The target is the chemotaxis protein CheX from Nocardioides.

Target sequence: MILAMNGEQALVAASPKPTDVRKLTQEVWGTFLGEHGPLEVGTDLGFAPDWSASVSVKGEWNGVVALEMTTSGAQRLTRSMLGLETSEELVDGDLVDAIGEMVNMIGGNVKGLVRGPCRLSLPLVAAGRFAHGSGQREVVRLGCTWAAEPLAITVHAGRPAKSLTTRPLEAR

Starting minibinder sequence: MRGRNRPLRRLISALIEAVEEGLSAEEVIEIFGEEVDKISRRYPFTPRFLARLFERATRHSSAERRAELDEAFAAYLRRRRRR

A model of the two together, with the target as the first chain:
């Protein structure tokens, strides 16, 4: 019943598949962060994120790719990406730049999974979780554990909500 | 543990070593750019993150050395934007 698909079904059908997003996320993670063990998907039972980073894909397909992390997990990711020892102090902007870059890498690969042409936005980073509009649908949620920290990768299909509260925040 | 599965680590190490060895700003940027290009075919970096890496690697340099490195890096970013 192809002609019977509603707008939500069509949006999901055009979106990246969860298994493809899992595979590319694990590849990115292993490439840059493999020293701390693998990204284990499907092991997280939920958590309240301290930080979120996102990029938007805009074009033939529209959506938002986001990374949600605890402060402890984000700090560990940041040290690894910047080549810092555990004893080295993070400075302003380190966390924001690091988690933003990680979601940029994941988002760029997600862009490759959808019908183009599409553009990728610059990363946004915020405390907590991004708000999504009523026209957006969560098509992927990877609940993960990495280095004993919970994290999530999400993909929301549809045009991003008009943001009044999603401006980038400085890292603490 | 295999270093070749750690391309970002290799980039950071090469950059730090070049800076600490006192290589010219031009040589530092050549080394940095080569390592960045190896990764960027698959995983394009944002300019913001590249600036963060460069700042971290040059943090302990003298003010004069830092100014030379910063100028060369700014020129490098301008070249990347034209692509």
């Amino acid at each position: 019943m192809i002609l019977a698909m509603n707008g939500e079904q069509a949006l999901v059908a055009a979106s990246p598949k969860p298994t493809d997003v899992r595979k590319l996320t694990q590849e990115v993670w292993g490439t840059f962060l493999g020293e701390h063990g693998p990204l284990e998907v499907g092991t997280d039972l939920g958590f309240a994120p301290d930080w979120s980073a996102s990029v938007s894909v805009k074009g033939e397909w529209n959506g938002v790719v986001a990374l949600e992390m605890t402060t402890s997990g984000a700090q560990r990711l940041t040290r690894s990406m910047l080549g810092l020892e555990t004893s080295e102090e993070l400075v302003d902007g380190d966390l924001v730049d690091a988690i933003g870059e990680m979601v940029n890498m994941i988002g760029g690969n997600v862009k490759g999974l959808v019908r183009g042409p599409c553009r990728l936005s610059l990363p946004l980073v915020a405390a907590g979780r991004f708000a999504h509009g009523s026209g957006q649908r969560e098509v992927v949620r990877l609940g993960c554990t990495w280095a004993a920290e919970p994290l999530a990768i999400t993909v929301h299909a549809g045009r991003p909500a008009k943001s009044l509260t999603t401006r980038p925040l400085e890292a603490r | 543990m295999r270093g070749r599965n750690r391309p970002l680590r290799r980039l950071i190490s090469a950059l730090i070593e070049a800076v600490e060895e006192g290589l010219s700003a031009e040589e530092v940027i050549e080394i940095f750019g080569e390592e960045v290009d190896k990764i960027s075919r698959r995983y394009p970096f944002t300019p913001r993150f590249l600036a963060r890496l460069f700042e971290r690697a040059t943090r302990h340099s003298s003010a004069e050395r830092r100014a030379e490195l910063d100028e060369a890096f700014a020129a490098y970013l301008r070249r990347r934007r034209r692509r």

All structures and outcomes here are computed predictions, not experimental measurements.

## Mutant 1

Binder L11 has no steady target contact, while R48 in helix 3 forms a salt bridge with target D97. How does L11→A with R48→E compare with the starting design, the first incumbent?

Prediction: It ranks worse. A11 makes no steady contact either, and E48 only grazes D97. Losing the charge pair is a likely cause, though L11→A could also affect the binder's own packing.

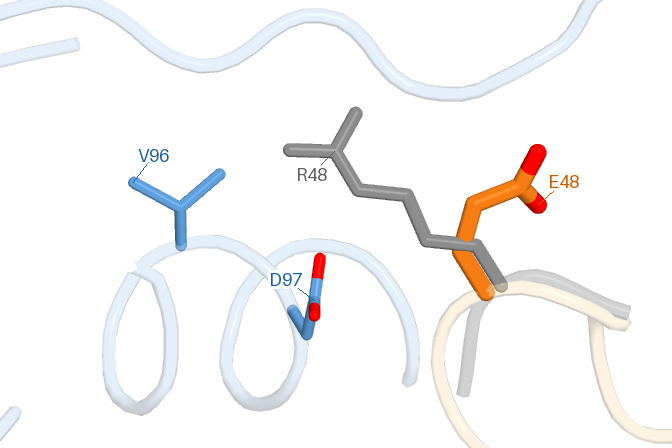
R48→E near target V96 and D97, with the old side chain gray, the new one orange and target residues blue. Here and below, any dashes link polar atoms that lie close in one sampled model; only those that persist from model to model count as bonds in the text.

## Mutant 2

Binder R6, in a loop, pairs with target E35. R52, in helix 3, lies against target L82 and G93 and forms salt bridges with D94 and D97. What follows from R6→M with R52→E?

Prediction: The mutant ranks far worse. M6 still touches E35, without the salt bridge, and E52 puts negative charge beside D94 and D97. Repulsion probably compounds the lost attractions.

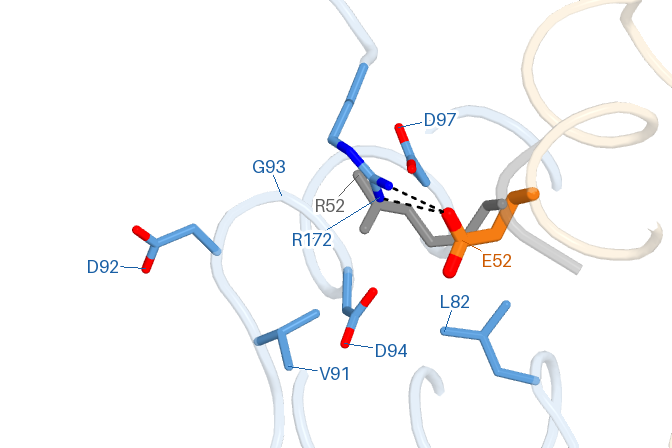
R52→E with target L82, G93, D94 and D97.

## Mutant 3

Binder loop residue F45 rests on target M105, and F49 in helix 3 sits among target M81, L82, A98 and E101. How do F45→Y and F49→R fare together?

Prediction: They rank far worse, and no reliable binding pose emerges. Arginine plausibly suits the largely nonpolar surroundings of F49 poorly, but its effect cannot be separated from the tyrosine's.

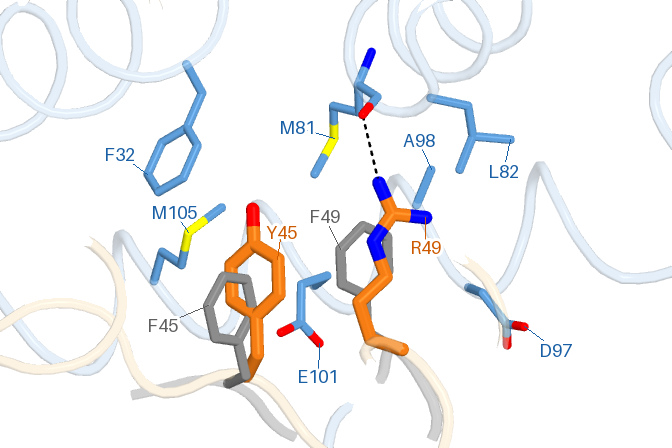
F49→R and F45→Y with target M81, L82, A98, E101 and M105.

## Mutant 4

Binder P7 in helix 1 touches target T31, and R52 pairs with target D94 and D97. Where does P7→A with R52→Q rank?

Prediction: Far worse than the incumbent. The binder cannot be placed with confidence. Neutral glutamine forms no salt bridges, which suggests that position 52 needs its positive charge, although losing the proline may contribute.

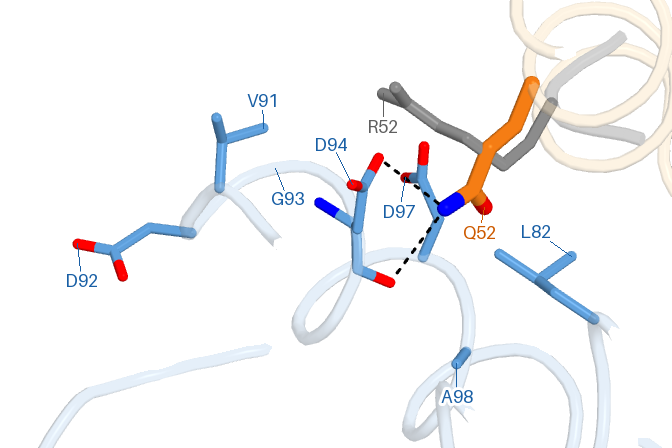
R52→Q with target L82, D94 and D97.

## Mutant 5

In binder helix 3, L53 leans on target L82, and R59 has no lasting target contact. What do L53→M and R59→K do?

Prediction: The pair ranks worse. M53 only skims L82, and K59 brushes target E88. Flexible methionine may fit against L82 less snugly than leucine does.

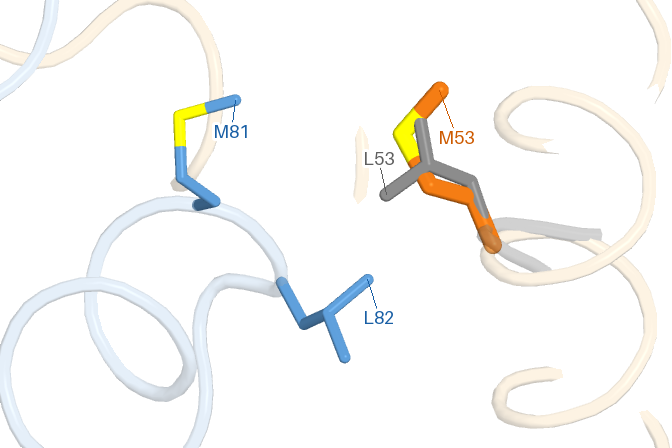
L53→M beside target M81 and L82.

## Mutant 6

Binder R6 forms a salt bridge with target E35, while F49 contacts target M81, L82, A98 and E101. What is the effect of R6→S with F49→T?

Prediction: This mutant ranks far worse, leaving the starting design as incumbent. No dependable pose is found. Small, polar threonine probably cannot fill the ring's space, and serine cannot supply the salt bridge.

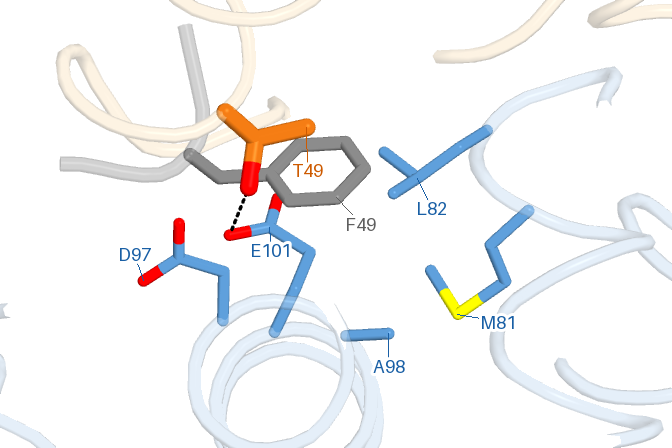
F49→T with target M81, L82, A98 and E101.

## Mutant 7

Binder F45 touches target M105, and R48 pairs with target D97. How does F45→L with R48→Y compare?

Prediction: It ranks better and becomes the incumbent, so both mutations carry forward. L45 lies against target E101, and Y48 meets target L122 and P123. Binder P7 and R9 gain contacts with target F32 and G83 respectively, and binder Y43 hydrogen-bonds to target T31. An aromatic ring on the nonpolar L122–P123 loop may more than repay the lost salt bridge, but neither mutation is tested alone.

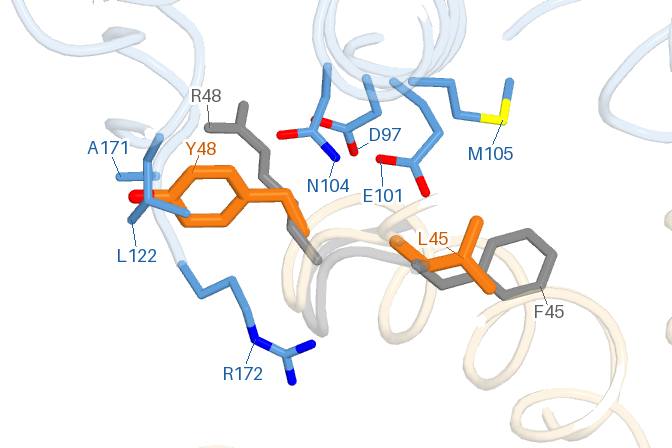
R48→Y and F45→L with target D97, E101, M105 and L122.

## Mutant 8

Binder I39 in helix 2 contacts target F32. R56 in helix 3 rests on target L84 and forms a salt bridge with D94. What happens with I39→L and R56→W?

Prediction: The result ranks far worse. The binder adopts a different pose, with W56 against target V28, F32, M105 and N109, and L39 without a steady contact. Trading a charge pair for a bulky ring may favor this nonpolar patch at the expense of the original arrangement.

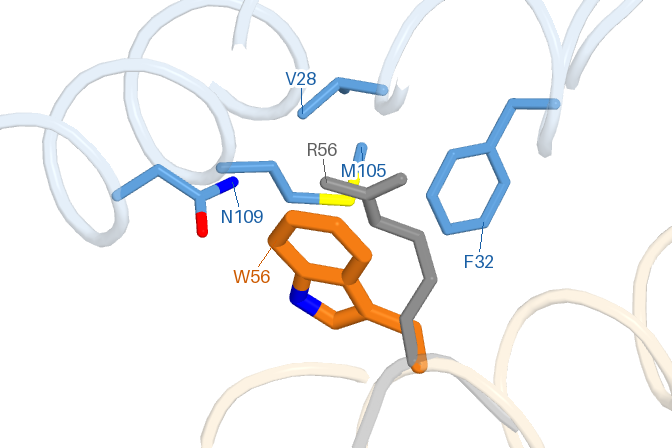
R56→W with target V28, F32, M105 and N109, the old binder laid onto the new pose.

## Mutant 9

Binder N5 grazes target T31 and F32. Loop residue P44 nestles against target N104, M105 and G108, and its backbone hydrogen-bonds to N104. How do N5→L and P44→D fare?

Prediction: They rank worse. L5 has no steady contact, and D44 keeps the backbone hydrogen bond but loses the packing. The hydrogen bond from binder Y43 to target T31 also disappears. Proline probably offers a fit and a loop stiffness that aspartate lacks.

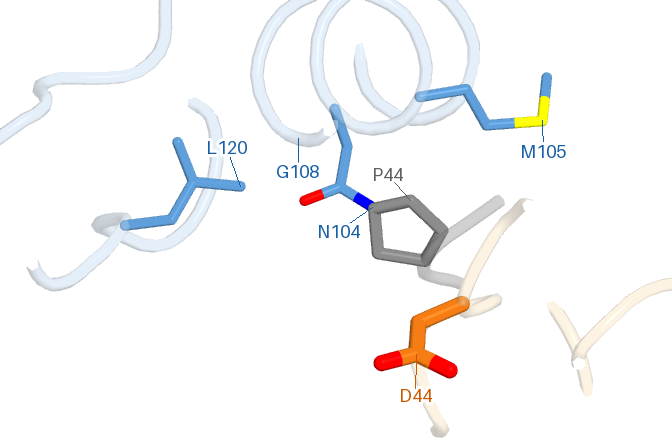
P44→D with target N104, M105, G108 and L120.

## Mutant 10

In binder helix 3, P47 brushes target L122, while F49 contacts target M81, L82, D97, A98 and E101. What comes of P47→L with F49→L?

Prediction: The mutant ranks far worse. L47 makes no steady contact, L49 no longer reaches M81 or D97, and binder Y48 loses target L122 and P123. Hydrophobic character alone may be insufficient at position 49, though replacing the proline could also shift the start of the helix.

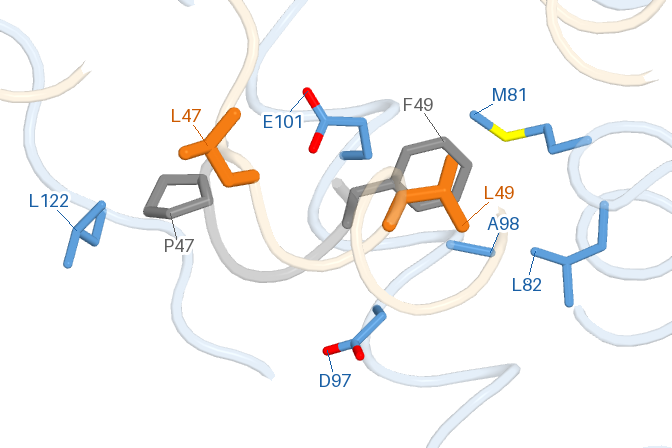
F49→L and P47→L with target M81, L82, D97, E101 and L122.

## Mutant 11

Binder L8 in helix 1 sits against target F32 and M81, and L53 now only skims target L82. Where does L8→F with L53→V rank?

Prediction: It ranks better, and both mutations pass into the new incumbent. F8 keeps the leucine's contacts and adds target M105, while V53 still just grazes L82. Binder R56 gains contact with L82, although binder Y43 loses its hydrogen bond to target T31. Fuller coverage of the nonpolar patch by F8 is a plausible reason, but V53 may share the credit.

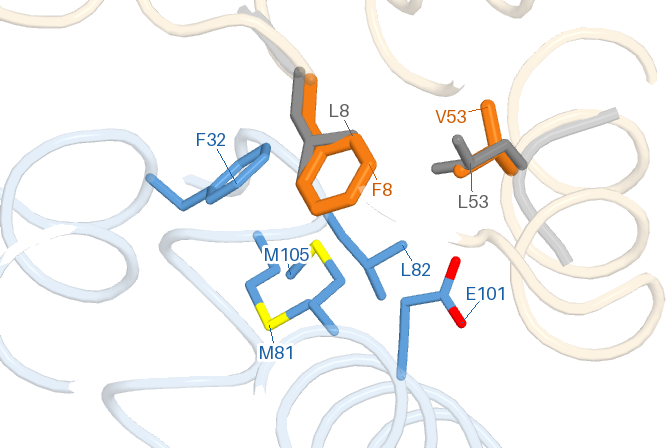
L8→F and L53→V with target F32, M81, L82 and M105.

## Mutant 12

Binder Y48 now touches target L122, P123, L169 and A171. R56 lies along target L82 and L84 and pairs with D94. What do Y48→Q and R56→Q do?

Prediction: Together they rank far worse. Q48 merely brushes target D97, and Q56 retains only L84. The loss of both aromatic packing and a salt bridge probably explains the drop.

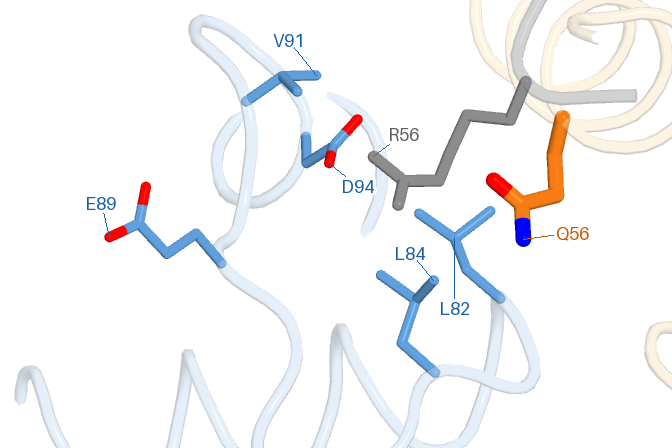
R56→Q with target L82, L84 and D94.

## Mutant 13

Binder R42 in helix 2 makes glancing contact with target N109, and L45 rests on target E101. How does R42→Y with L45→K compare?

Prediction: It ranks far worse, with no trustworthy pose. Lysine might seem a natural partner for E101, but this spot may prefer nonpolar packing. Without reliable contacts, neither mutation can be singled out.

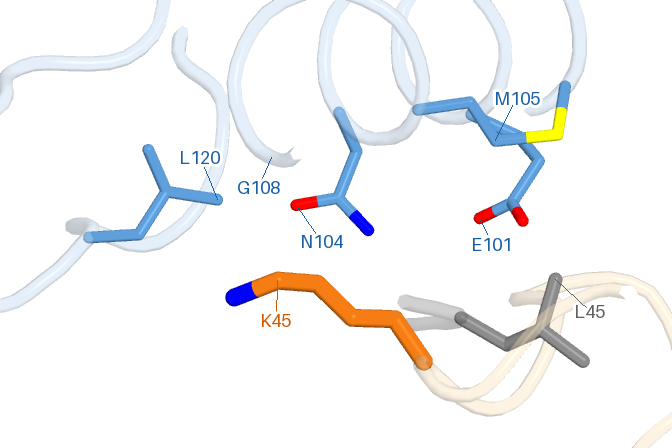
L45→K with target E101, N104 and M105.

## Mutant 14

Binder R6 now only grazes target T31, and L77 in helix 4 has no steady target contact. What follows from R6→K with L77→M?

Prediction: The ranking is about the same, and the incumbent stays. K6 touches target G34 and hydrogen-bonds to the backbone of G30, while M77 finds no steady partner. These conservative, peripheral changes apparently add little.

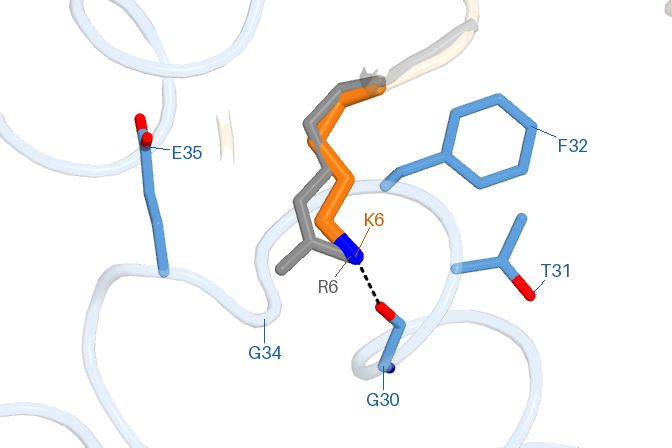
R6→K with target G30, T31 and G34.

## Mutant 15

Binder R6 skims target T31. R52 touches target L82 and G93, hydrogen-bonds to the D92 backbone and pairs with D94 and D97. How do R6→S and R52→E fare?

Prediction: They rank worse. S6 brushes target T31 and F32, while E52 touches D94 and sits close to D97. Repulsion between these acidic side chains is again the likely cost.

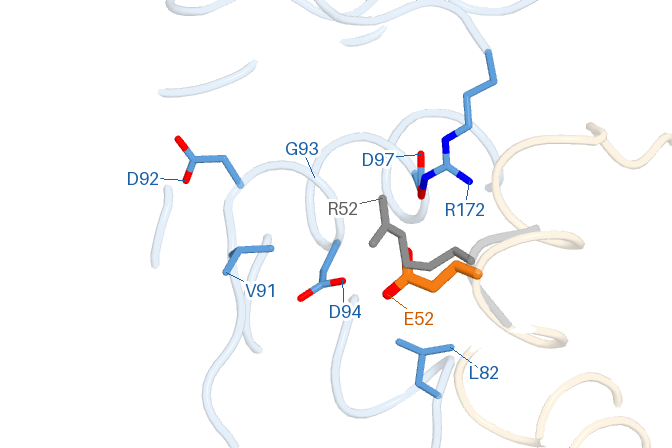
R52→E with target D92, G93, D94 and D97.

## The resulting design

The best design is mutant 11, carrying L8→F, F45→L, R48→Y and L53→V. It ranks far better than the start, and its interface is predicted with confidence.

Final sequence: MRGRNRPFRRLISALIEAVEEGLSAEEVIEIFGEEVDKISRRYPLTPYFLARVFERATRHSSAERRAELDEAFAAYLRRRRRR

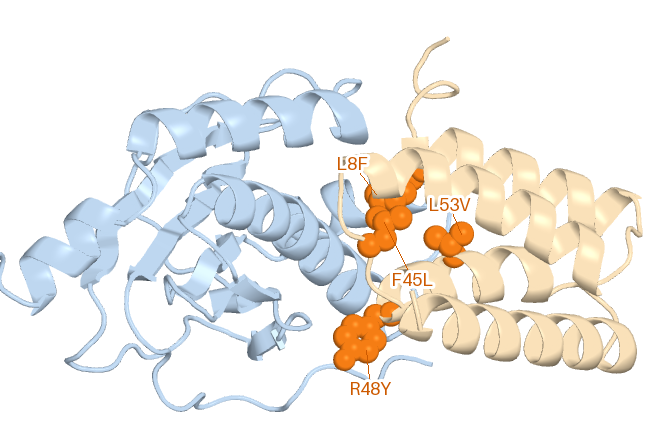
The final complex, with the target pale blue, the binder pale orange and side chains that differ from the start as orange spheres.

The predictions favor aromatic side chains on the nonpolar surfaces of CheX: binder F8 against target F32, M81 and M105; binder Y48 against target L122, P123, L169 and A171; and binder F49 against target M81, L82 and A98. They also favor arginine at binder positions 52 and 56, where both pair with target D94 and R52 also pairs with D97.

The binder's loop from Y43 to T46 completes the core of the interface. Its favored form has proline at 44 and nonpolar leucine at 45. Y43, against target V28, T31, F32 and M105, and T46, hydrogen-bonded to target E101, are never mutated.

The predictions disfavor mutants with acidic residues at binder positions 44, 48 or 52, smaller or charged replacements for F49, lysine at 45, methionine at 53, tryptophan at 56, or glutamine at 48, 52 or 56. Because the mutations come in pairs, each preference at a single position remains an inference.